User: What surface does this nanobody cover on its target, a CENP-V/GFA domain-containing protein from Dothideomycetes?

Target sequence: MEGGCFCGKVRYSVSGDPVAKALCHCLDCRKITGSTYSTNAIFPKDGFKLVSGTPKQHAVKADSGNTITSHFCGDCGSTMWRDGNAFPGMMVFKVGTFDDVNAFDKFKPGAELFAPERVSWVPEMEGAAQKKAMS

Starting nanobody: QVQLVESGGGLVQAGGSLRLSCAASGFTSEIYYLAWYRQAPGKEREWVAAIFPIFDEIKYADSVKGRFTISRDNAKNTVYLQMNSLKPEDTAVYYCYVGDDGGYWGQGTQVTVSA

In silico complex, binder last:
């Protein structure tokens, strides 16, 4: 799977199958995406390659002491993936930054995280596991 | 207090098998991630296998797929890694990792695979 930012300056590839696919309704994801939720595919780091460009990073510290880092294009602002200590060695890709026009269909979510935060006019996804949080 | 104790490491000849155990205690509520990692001398720690209870998934690194099996005994709060068809490149310190609200590492157990 190849992907990148909106302006094309940062390009990446990720090989293999995702270990998980989920929507996340948390308030951080709303701010990061400017949307009601984020659409995510989680891959092991081992299959990732930065093809061109250099993303910027923004790290936040969770209450547990874990760091969660967003990787984004400094020119156009696209957030492409997040990583952190909660799933060491895993990368959480924003599916919308994949190049394949069918990426959202290929990576249909199996779970909704932070489901109680779901905006009232967004329906629950049929067949997806409904989770209170990550913890 | 969360405690993780690995056991089952040792010296084994290539083609052999070992079973690692990780006894876990002191967890408060929901465990959403159980995994094994390994670190060979002079290399970075790498992911080996994981159980994702939050997603109902079990996943393996490509290098161990078909040879290693991760499992869990909920009654004993123990995570296992069955390692079959061992190769010299599997030589490493193996660590278990458990995520509930934070993230916790065990102290590691040495696995050495001789040619």
């Amino acid at each position: 799977m190849e992907g990148g930012c909106f302006c094309g300056k940062v390009r990446y590839s990720v090989s293999g199958d995702p270990v998980a696919k989920a929507l996340c309704h948390c308030l951080d994801c709303r701010k990061i995406t400017g949307s009601t939720y984020s659409t995510n595919a989680i891959f092991p780091k081992d299959g990732f390659k930065l093809v061109s460009g250099t993303p910027k990073q923004h790290a936040v510290k969770a209450d547990s002491g874990n760091t969660i880092t967003s990787h984004f294009c400094g020119d156009c602002g696209s957030t492409m993936w997040r990583d952190g200590n909660a799933f060491p060695g895993m990368m959480v890709f924003k599916v919308g930054t994949f190049d394949d026009v069918n990426a959202f269909d290929k990576f249909k979510p199996g779970a909704e995280l932070f489901a109680p935060e779901r905006v009232s006019w967004v329906p629950e996804m049929e067949g997806a596991a409904q989770k209170k949080a990550m913890s | 207090q969360v405690q993780l104790v690995e056991s089952g490491g040792g010296l084994v000849q290539a083609g052999g098998s070992l079973r690692l155990s990780c006894a876990a205690s002191g967890f408060t509520s929901e465990i959403y991630y159980l995994a094994w990692y390994r670190q060979a001398p002079g290399k970075e720690r790498e992911w080996v296998a994981a159980i994702f209870p939050i997603f109902d998934e079990i996943k393996y690194a490509d290098s161990v797929k078909g040879r290693f099996t991760i499992s869990r005994d909920n009654a004993k709060n123990t995570v296992y890694l069955q390692m079959n068809s061992l190769k010299p490149e599997d030589t490493a310190v193996y660590y278990c990792y458990v995520g509930d609200d934070g993230g916790y590492w065990g102290q590691g157990t040495q696995v050495t695979v001789s040619a």

Expert: It covers a largely nonpolar patch of target strands, including V19, A20, I42, A111 and L113, the loop from N85 to P88, and the chain's end around K131 and M134. Numbering is sequential along each chain, not an antibody scheme. All structures and changes in binding here are computed, not measured.

User: What does the substitution F55D do to the starting nanobody?

Expert: It is predicted to impair binding severely. In CDR2, F55 lies against target A20, I42, A111 and L113. The variant cannot be placed reliably, so its contacts are unknown, but a charged aspartate probably suits this greasy patch poorly. The starting design remains the running best.

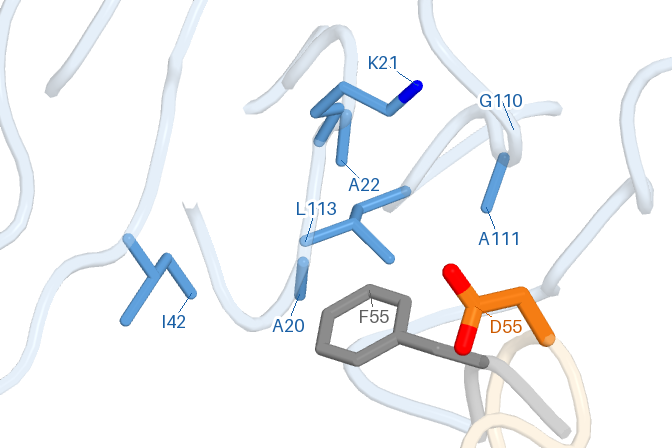
F55D near target A20, I42, A111 and L113, with the old side chain gray, the new one orange and target residues blue. Throughout, dashed lines are the polar contacts of just the one model drawn; the text counts only contacts that most of the models share.

User: And F55L?

Expert: Predicted affinity is far lower, again without a trustworthy model of the complex, so F55 stays. Leucine is nonpolar, which suggests that the patch also needs the reach or flat shape of a ring.

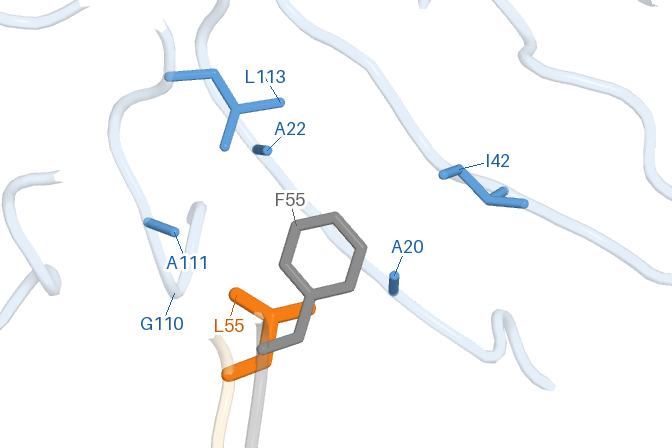
F55L beside target A20, I42, A111 and L113.

User: What about Y32K/G99F/D100N together?

Expert: This variant is predicted to bind better and becomes the running best. In CDR1, Y32 touched target F87 and M134, whereas K32 touches S135. In CDR3, G99 had no lasting contact, but F99 rests against target N66 and A86. Position 100 makes no consistent contact either way. Binder Y97 gains contact and a backbone hydrogen bond with A86, while binder F52 loses F87. The added ring may help, but this comparison cannot separate the substitutions.

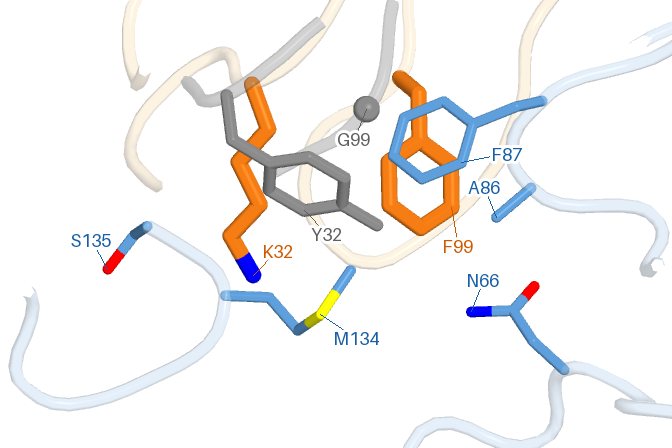
Y32K and G99F with target N66, A86, F87, M134 and S135.

User: How does Y97N fare on that background?

Expert: It is predicted to destabilize the complex greatly, and Y97 is retained. This CDR3 tyrosine hydrogen-bonds to the backbone of target N85 and A86 and leans on A86 and P88. No dependable arrangement emerges with asparagine, which can form hydrogen bonds but is probably too short to replace the ring and its hydroxyl.

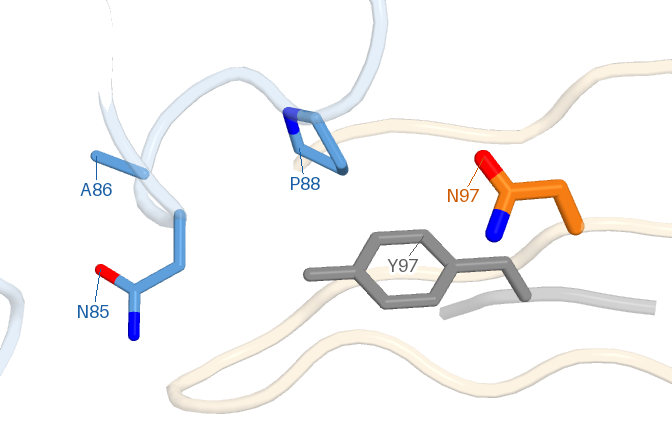
Y97N beside target N85, A86 and P88.

User: What happens with P53V?

Expert: Predicted affinity is higher, so V53 joins the running best. Neither residue at this CDR2 position touches the target consistently, and the contacts do not explain the gain. Removing proline's constraint might let the loop settle differently.

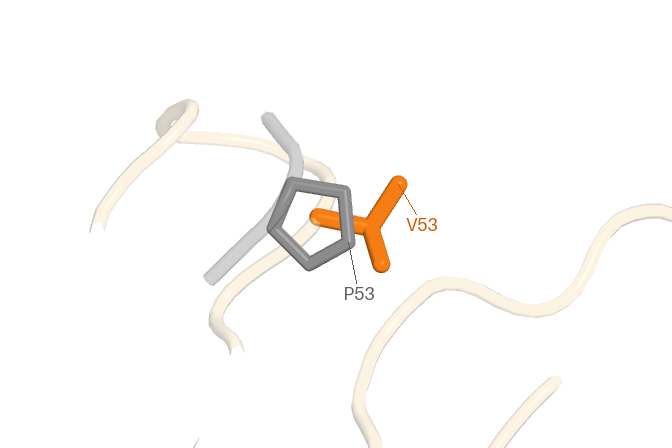
P53V, with no target residue close enough to be drawn.

User: And F52M, next door?

Expert: It is predicted to bind much worse, so F52 stays. In the running best, this CDR2 ring touches target V19 and M90, while methionine keeps only V19. A flexible chain probably fills the space less well than a rigid ring.

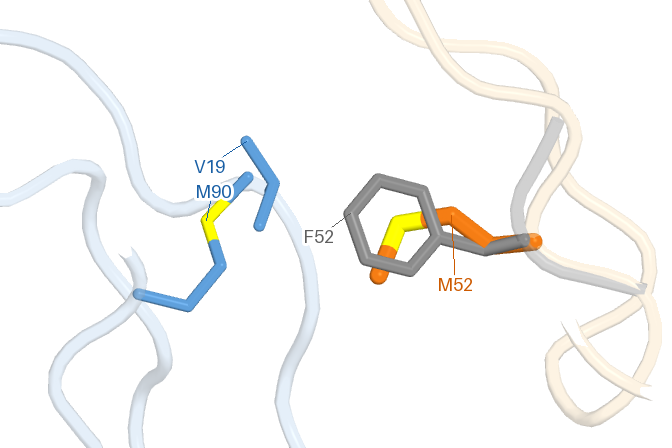
F52M with target V19 and M90.

User: What does K59I do?

Expert: It is predicted to improve binding and is carried forward. Both side chains at this CDR2 position touch target V19, but isoleucine offers the valine a compact, uncharged partner. Binder F52 also gains target I42 and F87, and binder F55 gains A22, so a closer fit of the whole loop may contribute.

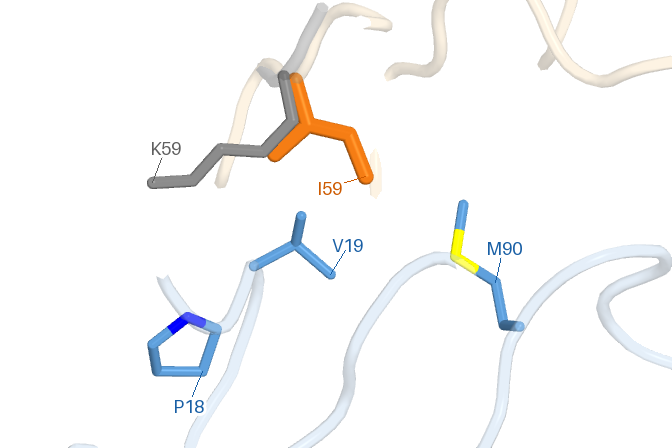
K59I near target P18, V19 and M90.

User: How about Y33R?

Expert: The variant is far inferior by the score, and Y33 remains. That CDR1 tyrosine sits against target F87. Arginine's contacts are unknown because the modelled complex is too uncertain, but trading an aromatic partner for a charge in nonpolar surroundings is a plausible cause.

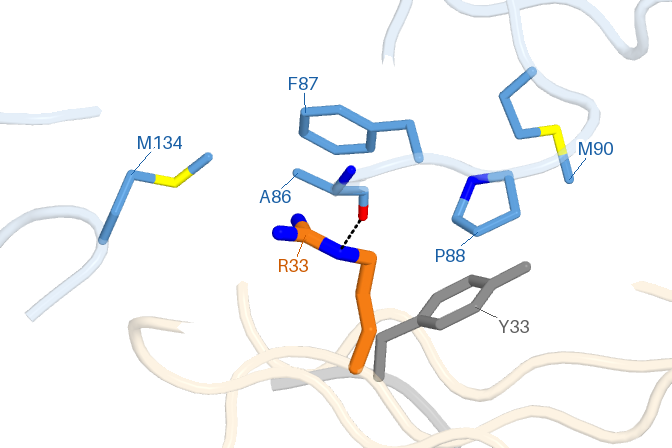
Y33R among target A86, F87, P88, M90 and M134.

User: Does I54L make a difference?

Expert: Predicted binding is about the same, so the running best keeps I54. This CDR2 isoleucine touches target M134 and S135, while leucine touches L113 and M134. Both keep a backbone hydrogen bond to K131. The site seems to accept either branched shape.

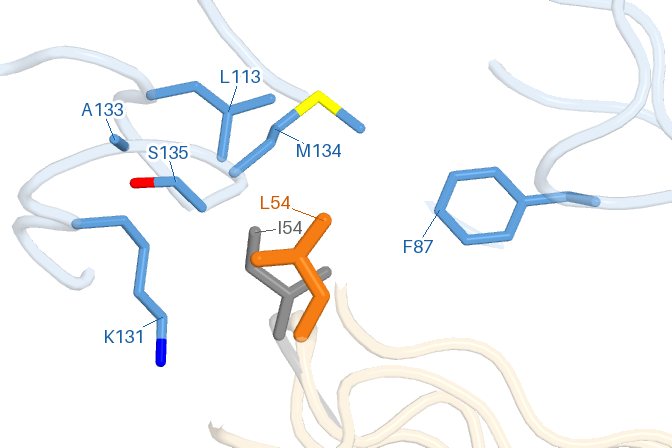
I54L with target L113, K131, M134 and S135.

User: What about Y97L?

Expert: It is predicted to impair binding sharply and is set aside. Leucine still touches target P88, but loses tyrosine's contact with A86 and its hydrogen bonds to the N85 and A86 backbone. Binder F52 also loses I42. Taken with Y97N, this suggests that the loop needs a ring and a polar tip together.

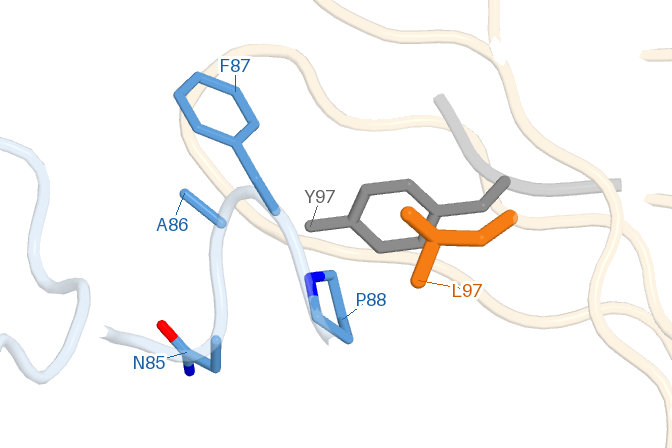
Y97L beside the target loop from N85 to P88.

User: And I59M?

Expert: Predicted affinity is lower, so I59 stays. Methionine still reaches target V19, but binder F52 trades I42 for M90, and binder F99 loses F87. Like the earlier lysine, methionine is long and flexible, and it may support the neighbouring rings less well.

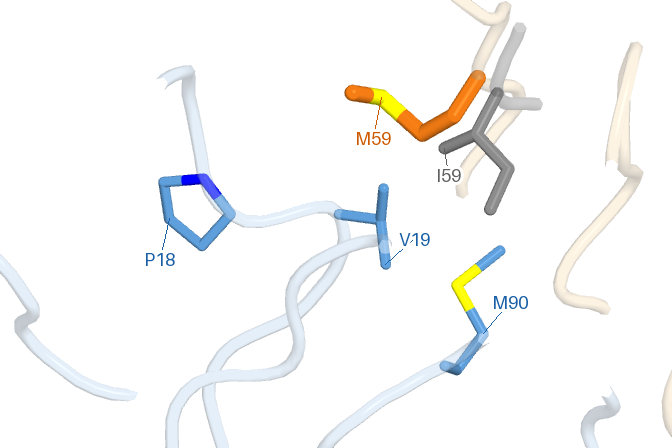
I59M near target P18, V19 and M90.

User: What comes of F99G?

Expert: This reversion is predicted to destabilize the complex markedly, and F99 is kept. The ring touches target N66, A86 and F87, whereas glycine makes no lasting contact, and binder F52 loses I42 too. This isolates position 99 and suggests that its ring contributed to the earlier combined gain, though the background has since changed.

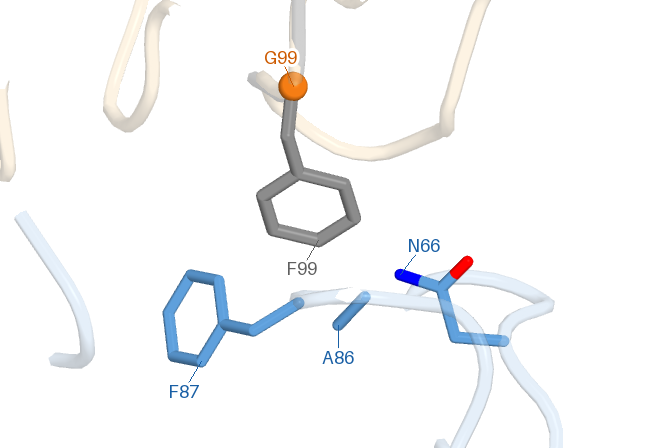
F99G with target N66, A86 and F87.

User: How does F52Y compare?

Expert: It is predicted to bind worse, leaving F52 in place. Phenylalanine now touches target I42 and F87, but tyrosine keeps only F87, and binder F55 loses A22. The added hydroxyl may be hard to accommodate among nonpolar neighbours.

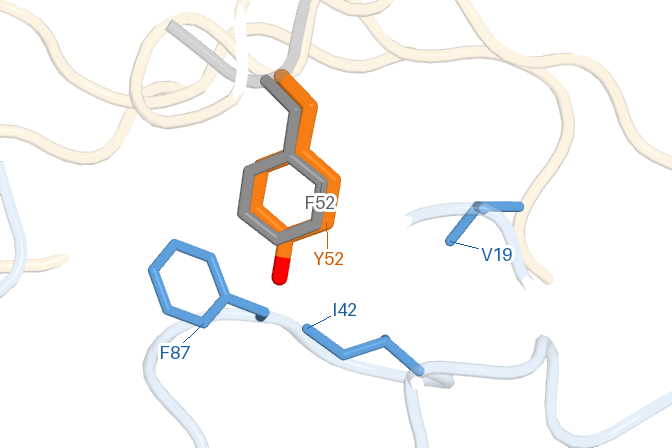
F52Y among target V19, I42 and F87.

User: What about G102L?

Expert: Predicted affinity is essentially unchanged, and G102 stays. This CDR3 glycine only grazes target N66, and leucine just brushes S64. At the rim of the interface, the added bulk apparently finds little to grip.

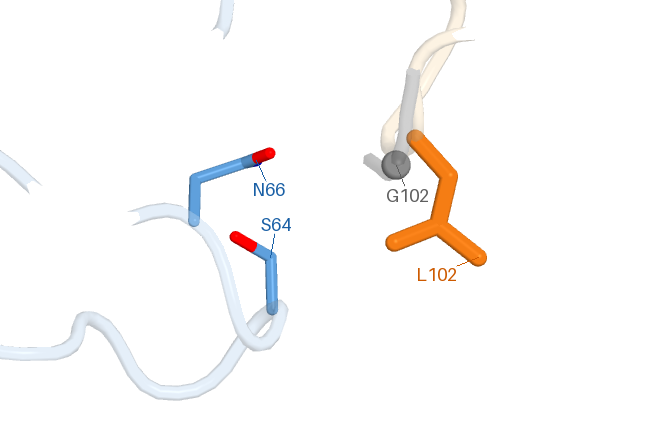
G102L near target S64 and N66.

User: And I59S/F99K/D101Y?

Expert: The combination is far inferior by the score and is not adopted. S59 still touches target V19, but K99 keeps only A86, giving up N66 and F87. In CDR3, D101 made backbone hydrogen bonds with target S64 and N66, which Y101 merely skims. Elsewhere, binder F52 trades I42 for M90, F55 loses A22, Y97 loses its snug fit against A86, and W47 gains V19. Losing the F99 ring plausibly matters, but no single substitution can be blamed.

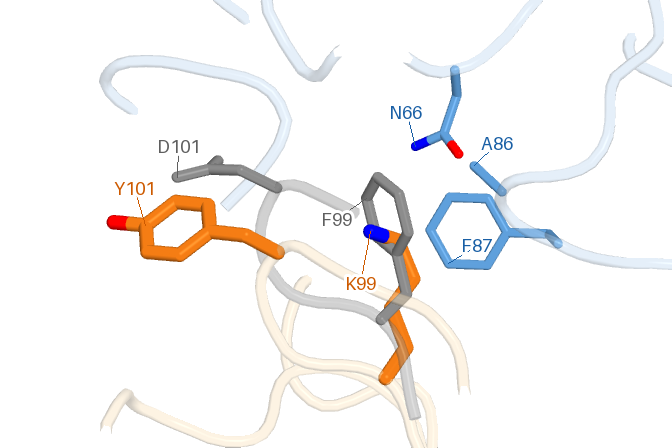
F99K and D101Y with target N66, A86 and F87.

User: What does D56Q do?

Expert: Predicted binding hardly changes, so D56 is retained. This CDR2 aspartate forms a salt bridge with target K131, while glutamine has no persistent contact. The bridge seems to add little, perhaps because water competes for both charges.

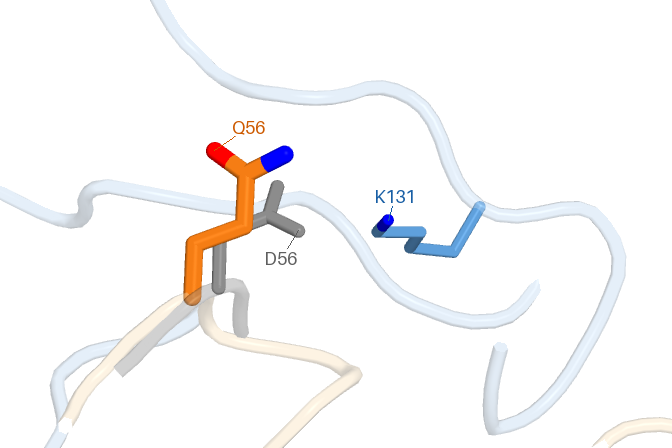
D56Q beside target K131.

User: Which design is best overall?

Expert: It is the one carrying Y32K/P53V/K59I/G99F/D100N, which is predicted to bind far better than the start and has a confidently modelled interface.

Final sequence: QVQLVESGGGLVQAGGSLRLSCAASGFTSEIKYLAWYRQAPGKEREWVAAIFVIFDEIIYADSVKGRFTISRDNAKNTVYLQMNSLKPEDTAVYYCYVFNDGGYWGQGTQVTVSA

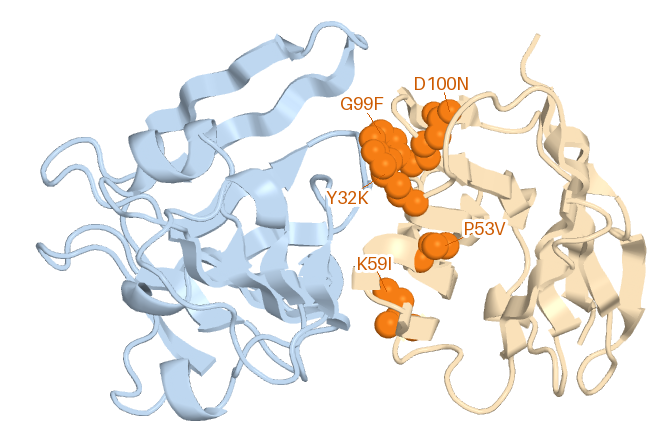
The final complex, with the target pale blue, the binder pale orange and side chains that differ from the start as orange spheres.

User: So what does this target want from a binder?

Expert: The predictions favor aromatic rings on its nonpolar surfaces. Binder F55 covers target A20, A22, I42, A111 and L113, and F52 lies against I42 and F87. The target's N85 to P88 loop is held by binder Y33, F99 and Y97, with Y97 also hydrogen-bonding to its backbone. Framework residues Y37 and W105 meet target P88, and W47 meets P44 and M90, though none of these is varied.

At binder position 59, the predictions prefer isoleucine to longer, flexible chains against target V19, and at 53 they prefer valine to proline. Positions 54, 56 and 102 tolerate the alternatives tried, with no predicted gain. They argue against putting a charge at 33 or 55, adding a hydroxyl at 52, or replacing the rings at 52, 55, 97 and 99 with smaller or more flexible residues, even nonpolar ones.